The binder covered a largely nonpolar surface of an SCP2 domain-containing protein from Alphaproteobacteria. Helices near either end of the target chain formed much of this surface, and loops carrying a few charged side chains bordered it. The binder was a 65-residue minibinder with two helices laid across the site.

Target sequence: MSMMNHTAPAMRPLSGAVQRLACLAVQPILSRVVKRIAARHSSLFARLGPHQTTDYLIDPVELPFALHLRPDPQALLFRAVPRESLPLSGAAIRGPFLLLLELIDSEEDGDAAFFSRDLEISGDTEAVVRLRNALDDVDGSIAEETADLFGPVGRAILARLRRSYSDATKGNMYT

Starting binder sequence: EEERTEEEREERRREFLRLLAEIFFEVARLTGLEGFKKFNPEEYFKNEEEAYLFFFLFFFFRFFA

Here is the predicted structure of the unmutated complex.
Amino acid sequence: MSMMNHTAPAMRPLSGAVQRLACLAVQPILSRVVKRIAARHSSLFARLGPHQTTDYLIDPVELPFALHLRPDPQALLFRAVPRESLPLSGAAIRGPFLLLLELIDSEEDGDAAFFSRDLEISGDTEAVVRLRNALDDVDGSIAEETADLFGPVGRAILARLRRSYSDATKGNMYT
Amino acid sequence: EEERTEEEREERRREFLRLLAEIFFEVARLTGLEGFKKFNPEEYFKNEEEAYLFFFLFFFFRFFA
Repeated sequence: MSMMNHTAPAMRPLSGAVQRLACLAVQPILSRVVKRIAARHSSLFARLGPHQTTDYLIDPVELPFALHLRPDPQALLFRAVPRESLPLSGAAIRGPFLLLLELIDSEEDGDAAFFSRDLEISGDTEAVVRLRNALDDVDGSIAEETADLFGPVGRAILARLRRSYSDATKGNMYT
Repeated sequence: EEERTEEEREERRREFLRLLAEIFFEVARLTGLEGFKKFNPEEYFKNEEEAYLFFFLFFFFRFFA
């Protein structure tokens, strides 16, 4: 037994306390976002059809939490969940934070991001595609509406994030 | 392959923390919170937990309180 521990300390995950604190910190933001989107874009639910009741897990791998989305107008949920206690989901999409943002924010590069080697889709793949298409069909930009909740500061953050994923797409040679 | 994957995950987290630091400085500049020098989070914080605590608490108080 003494020779078998080759998992280095550098592979240690963030503590559960940090995960829970991060969830608490971000939850009010998520709640405002989902309520605003639901109120202004109720047609999203019709576009999802039977997938309204799907529990989606959105997993940006750098964050200490994942996101649980249920786009059901009768049981709407958008919640940060600690990585140590992820819920059951019918569909999951996992990848780097900026790649996931690019998927929902950029039509030019969103198709390439969807087929990226760094993106992992599991469970009901049709549900994931349907969600992405529903978000793409919204007049305007979901990302911009989210940023506008927080005024000029929110818009500045979005501009910085857009620059980041554009730079990653255009000039990166990795692998 | 497993070791390569873990190194990629660690590098992604370091890149993400650098992004959070850049966002922090932009927010600080726009809201008049002065006195912070730009820093590399890998050099400023003792570990990743300290960095995440700092950034998430900062953003929570900025947007919620």

All structures and binding outcomes described here were computed, and none was measured in an experiment.

In the starting model, the binder's first helix rested F16 on the target's E62, L63 and F97, and ran L19, I23, V27 and L30 along a strip made of the target's L98, L161, I157 and V153. The second helix followed the target from L14 to P28, using E49, Y52, L53, F56, F60 and F64. Each new design was made from the working design, the best one so far, and compared with it. The starting sequence held that role first.

## Design 1: positions 10, 49 and 56

The edits were E to L at position 10, E to Y at position 49 and F to I at position 56. Together they were predicted to hurt binding. The binder's E49 had lain against the target's L14 and V18 and hydrogen-bonded to the backbone of S15. Tyrosine touched S15 and V18 but lost that bond. The ring of F56 had reached the target's A22, P64 and F65, whereas the shorter isoleucine reached only A22. Position 10 contributed little before or after. Either the lost bond or the thinner packing could have been responsible, and the edits were dropped.

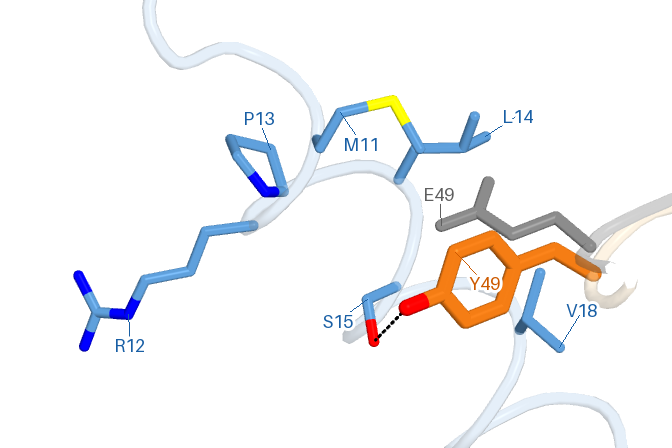
E to Y at binder position 49 near the target's L14, S15 and V18, with the old side chain in gray, the new one in orange and target residues in blue. Each close-up shows one of several predicted models, with close polar atoms joined by dashes; only those that persist from model to model count as bonds in the text.

## Design 2: positions 12 and 53

With R to E at position 12 and L to M at position 53, the binder was predicted to bind far worse. The model could not place it reliably, so only the old contacts offered clues. The binder's R12 had rested on the target's P96 and formed a salt bridge with D118, which a glutamate would probably repel. L53 had touched the target's V18 and L21. Charge reversal seemed the likelier cause, although the methionine could not be cleared.

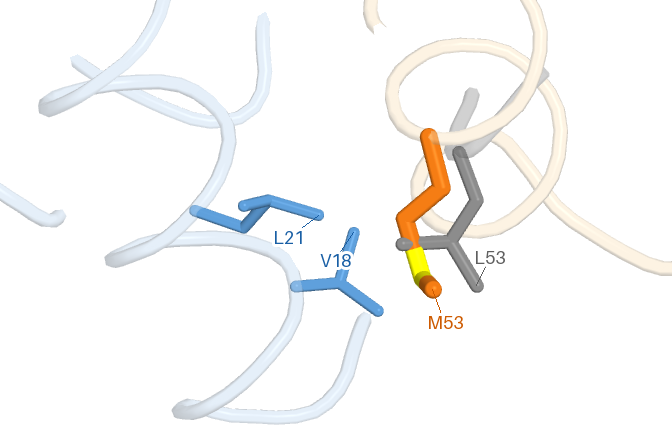
L to M at binder position 53, laid onto the earlier design's pose beside the target's V18 and L21.

## Design 3: positions 4 and 22

Changing R to L at position 4 and E to D at position 22 left predicted binding about the same. Position 4 stayed clear of the target. Aspartate, one carbon shorter than glutamate, preserved the salt bridge to the target's R160, whose long, flexible side chain could presumably meet either acid. The starting sequence remained the working design.

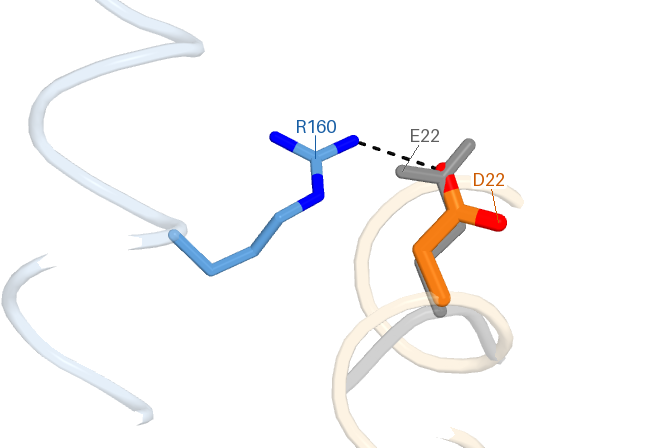
E to D at binder position 22, with the target's R160.

## Design 4: positions 23 and 56

This design combined I to W at position 23 with F to V at position 56, and was expected to reduce affinity greatly. No dependable complex emerged. The binder's I23 had fitted against the target's I157 and L161, where a bulky indole may have lacked room. Valine was probably too short to span the target's A22, P64 and F65 as F56 had done. Crowding on one helix and a gap on the other were both plausible.

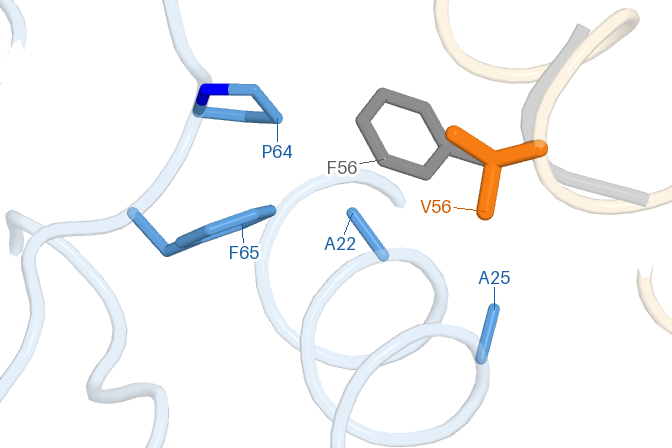
F to V at binder position 56, laid onto the earlier design's pose with the target's A22, A25, P64 and F65.

## Design 5: positions 22 and 51

E to D at position 22, this time with A to R at position 51, was expected neither to help nor to hurt appreciably. The aspartate again paired with the target's R160, and position 51 had no lasting contact. The salt bridge from the binder's R12 to the target's D118 disappeared without evident cost, which suggested that losing this pair mattered less than placing like charges there. Neither edit was kept.

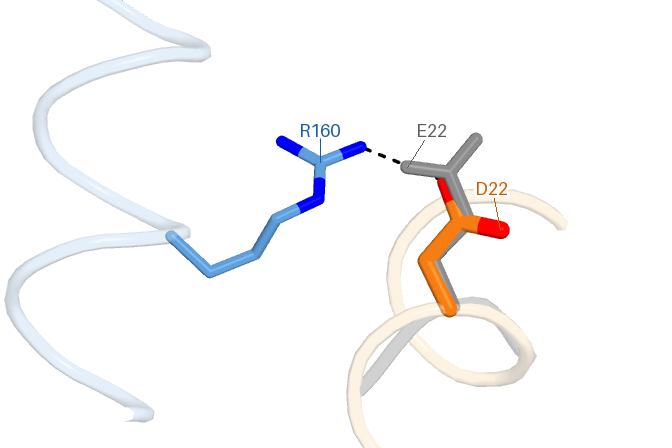
E to D at binder position 22, shown beside R160 of the target.

## Design 6: positions 2 and 10

After E to L at position 2 and E to N at position 10, the binder was predicted to bind better. The contacts did not explain why. Position 2 was away from the interface, and E10 had only grazed the target's A10 and M11, while asparagine held no consistent contact in this model. Removing negative charge from a glutamate-rich stretch may have played a part. Both edits were carried forward in the new working design.

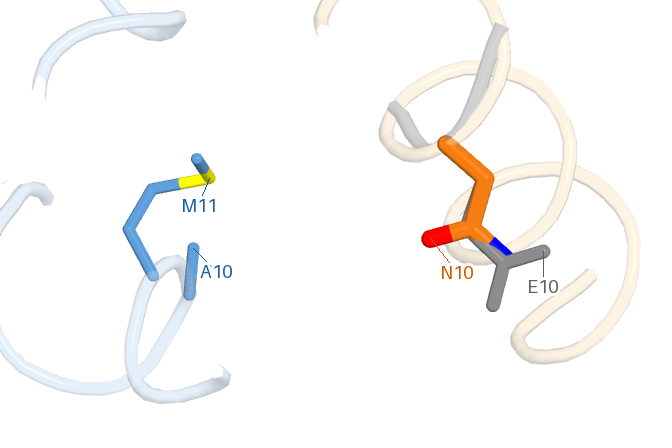
E to N at binder position 10, near the target's A10 and M11.

## Design 7: positions 8 and 63

E to D at position 8 and F to Y at position 63 were expected to reduce affinity. Position 8 did not engage the target. The binder's F63 had nestled against the target's F150, V153 and I157, but tyrosine retained only F150, and the neighbouring binder residue F64 lost the target's I29 and R32. A hydroxyl group is costly to bury without a hydrogen-bond partner, and it may have pushed the ring out of this greasy patch.

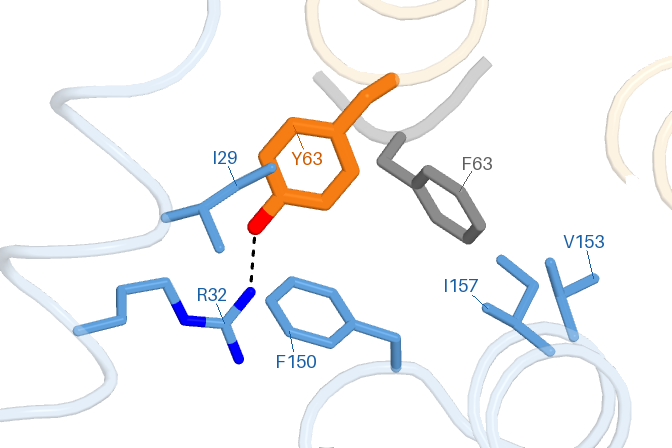
F to Y at binder position 63, among the target's I29, R32, F150, V153 and I157.

## Design 8: positions 9 and 13

The next edits, R to K at position 9 and R to K at position 13, gave a design predicted to bind worse. Position 9 had no persistent contact with either side chain. The binder's R13, however, had lain against the target's M11, and lysine did not. Since charge was conserved, the broad, flat end of arginine may have suited this loop better than a small amino group.

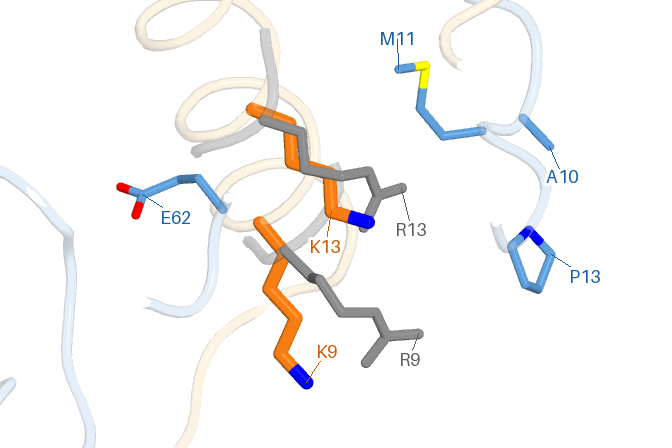
R to K at binder positions 9 and 13, with the target's A10, M11, P13 and E62.

## Design 9: positions 27 and 49

Pairing V to A at position 27 with E to F at position 49 was expected to hurt binding badly. The binder's V27 had packed against the target's V153 and I157, while alanine merely brushed V153. Phenylalanine at 49 still covered the target's L14 and V18 but could not hydrogen-bond to the S15 backbone. Nearby, the binder's Y52 lost the target's L14, and F56 lost A22. Both helices thus appeared less well seated.

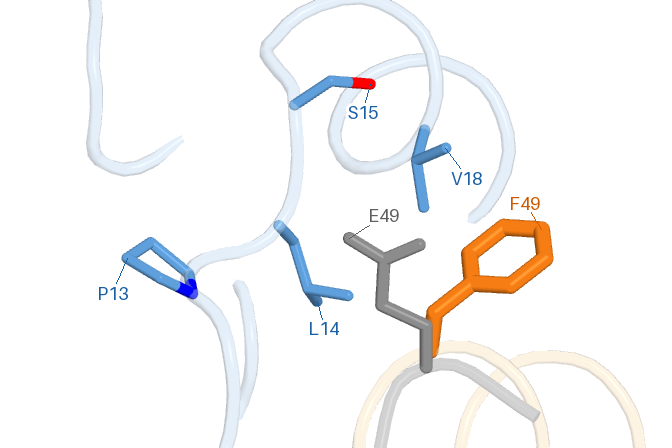
E to F at binder position 49, beside the target's P13, L14, S15 and V18.

## Design 10: positions 22 and 48

For E to Q at position 22 and E to Q at position 48, predicted affinity was essentially unchanged. Glutamine at 22 replaced the salt bridge to the target's R160 with a hydrogen bond, so a charge seemed unnecessary there. Position 48 only skimmed the target in either form. Design 6 remained the working design.

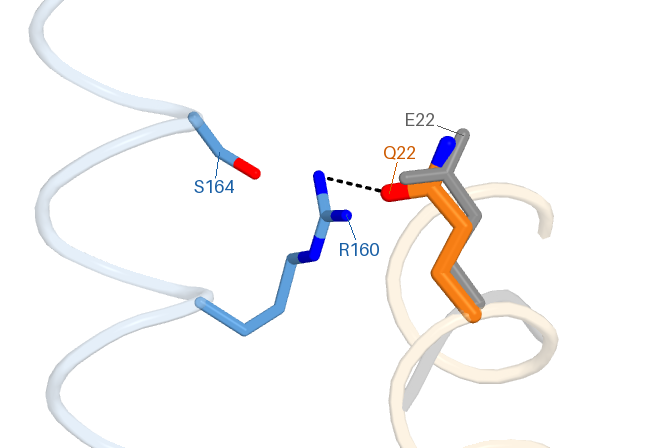
E to Q at binder position 22, with the target's R160 and S164.

## Design 11: positions 13 and 16

R to M at position 13 and F to W at position 16 produced a binder predicted to bind worse. Methionine kept the target's M11 and added E62, and tryptophan touched the target's E62, L63 and F97 just as phenylalanine had. The losses lay elsewhere: the binder's L19 left the target's L161, L53 left L21, and E49 exchanged its bond to the S15 backbone for one to the side chain. The larger ring may have shifted the binder, though the missing arginine could also have mattered.

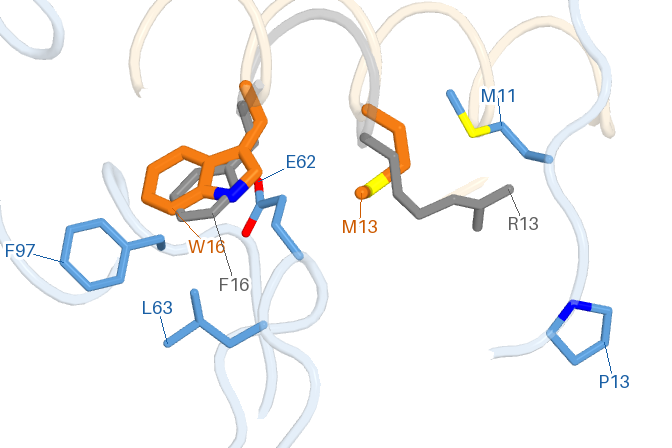
F to W at binder position 16 and R to M at position 13, with the target's M11, P13, E62, L63 and F97.

## Design 12: positions 49, 56 and 63

The second helix received E to P at position 49, F to L at position 56 and F to Y at position 63. A large drop in affinity was expected. The binding arrangement was too uncertain to yield new contacts. Proline lacked the polar side chain that had probably held the target's S15 backbone, leucine lacked the ring that had met P64 and F65, and tyrosine again brought a hydroxyl to a nonpolar site. Their separate costs could not be resolved.

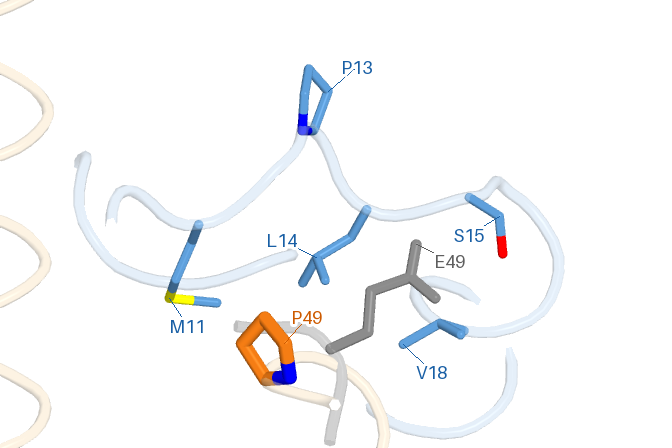
E to P at binder position 49, near the target's L14, S15 and V18.

## Design 13: positions 16, 23 and 56

The edits F to N at position 16, I to V at position 23 and F to K at position 56 were predicted to make binding much worse. Here too the model found no convincing placement. Asparagine removed the ring that had lain on the target's L63 and F97, valine offered less to I157 and L161, and lysine introduced a charge beside A22, P64 and F65. The binder had probably given up too much nonpolar surface at once.

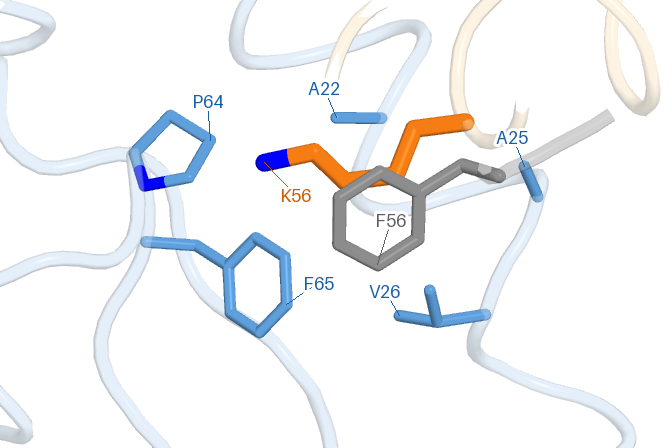
F to K at binder position 56, with the target's A22, A25, V26, P64 and F65.

## Design 14: positions 9 and 13

R to W at position 9 and R to W at position 13 were expected to lower affinity. The binder's W9 gained packing on the target's M11 and V61, but W13 gave up M11 and hardly reached E62. Added aromatic contact was therefore not enough. Every design that replaced R13 had fared worse, which hinted at a preference for arginine, although none changed it alone.

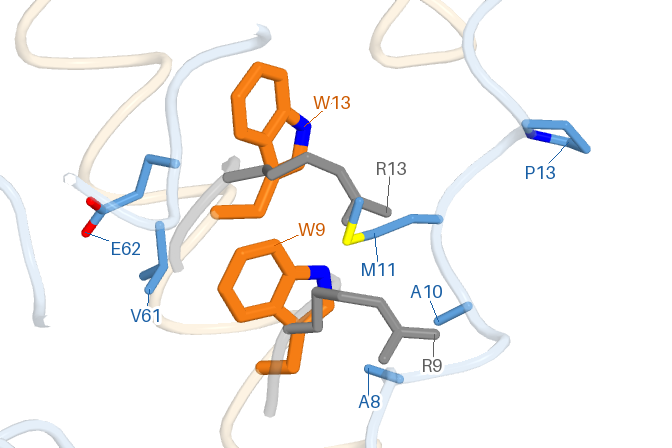
R to W at binder positions 9 and 13, near the target's M11, P13, V61 and E62.

## Design 15: positions 49, 60 and 63

This design carried E to D at position 49, F to H at position 60 and F to L at position 63, and was expected to enhance affinity. Aspartate kept the target's L14 and V18 along with the S15 backbone bond, unlike the aromatic replacements. Histidine preserved the packing of F60 on the target's A25 and added a hydrogen bond to its backbone. Leucine retained the target's F150 and V153 and traded I157 for I29, staying nonpolar where tyrosine had not. The new bond was an appealing explanation, but no edit was tested alone. All three entered the working design.

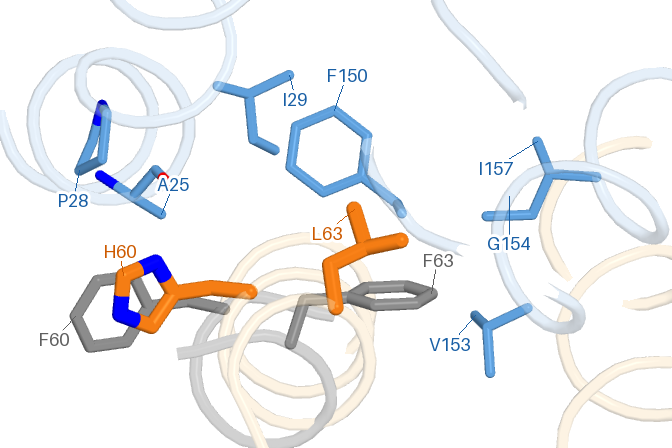
F to L at binder position 63 and F to H at position 60, with the target's A25, P28, I29, F150, V153 and I157.

## Design 16: positions 53 and 57

With L to A at position 53 and L to P at position 57, the binder was predicted to bind better. Alanine largely gave up the contact of L53 with the target's L21, and proline at 57, where leucine had made no regular contact, took it over. The binder's H60 gained the target's P28, L63 regained I157, and R13 reached L14. Proline usually disrupts a helix, but here a bend, together with smaller side chains, may have let the helix settle closer. Both edits were kept.

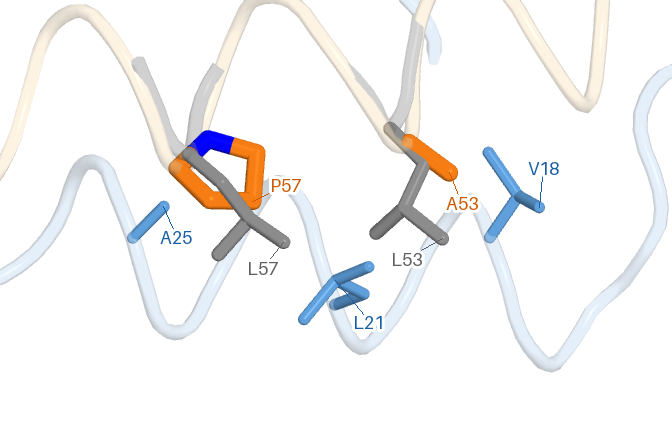
L to A at binder position 53 and L to P at position 57, beside the target's V18, L21 and A25.

## What the predictions favored

Design 16 was the best overall, combining the edits of designs 6, 15 and 16. It was predicted to bind far better than the starting sequence, and its interface was modelled with confidence. In that model, the binder's N10 and R13 also hydrogen-bonded to the backbone of the target's M11 and R12, respectively.

Final binder sequence: ELERTEEERNERRREFLRLLAEIFFEVARLTGLEGFKKFNPEEYFKNEDEAYAFFFPFFHFRLFA

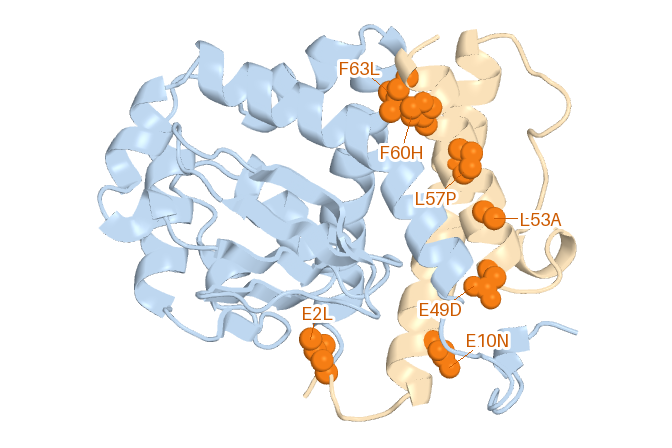
The final complex, with the target in pale blue, the binder in pale orange and side chains that differ from the start as orange spheres.

Because edits always came in groups, the preferences at single positions remained inferences. The predictions favored a nonpolar core: phenylalanine at binder position 16 for the target's L63 and F97, phenylalanine at 56 for A22, P64 and F65, and medium-sized aliphatic residues at 19, 23, 27, 30 and 63 for the surface around L98, F150, V153 and I157. The binder's Y52 and F64 supplied further aromatic packing, and the A53 and P57 pair suited the target's L21.

Around this core, the predictions favored polar groups able to meet the target's backbone, with an acid at binder position 49 for S15 and histidine at 60 for A25. They also favored keeping arginine at 12 and 13, while position 22 accepted either an acid or an amide. The edits to avoid were those found in designs predicted to bind worse: removing the ring at 56, shrinking 27, placing tryptophan at 16 or 23, adding a hydroxyl at 63, putting an aromatic residue or proline at 49, and setting an acid opposite the target's D118.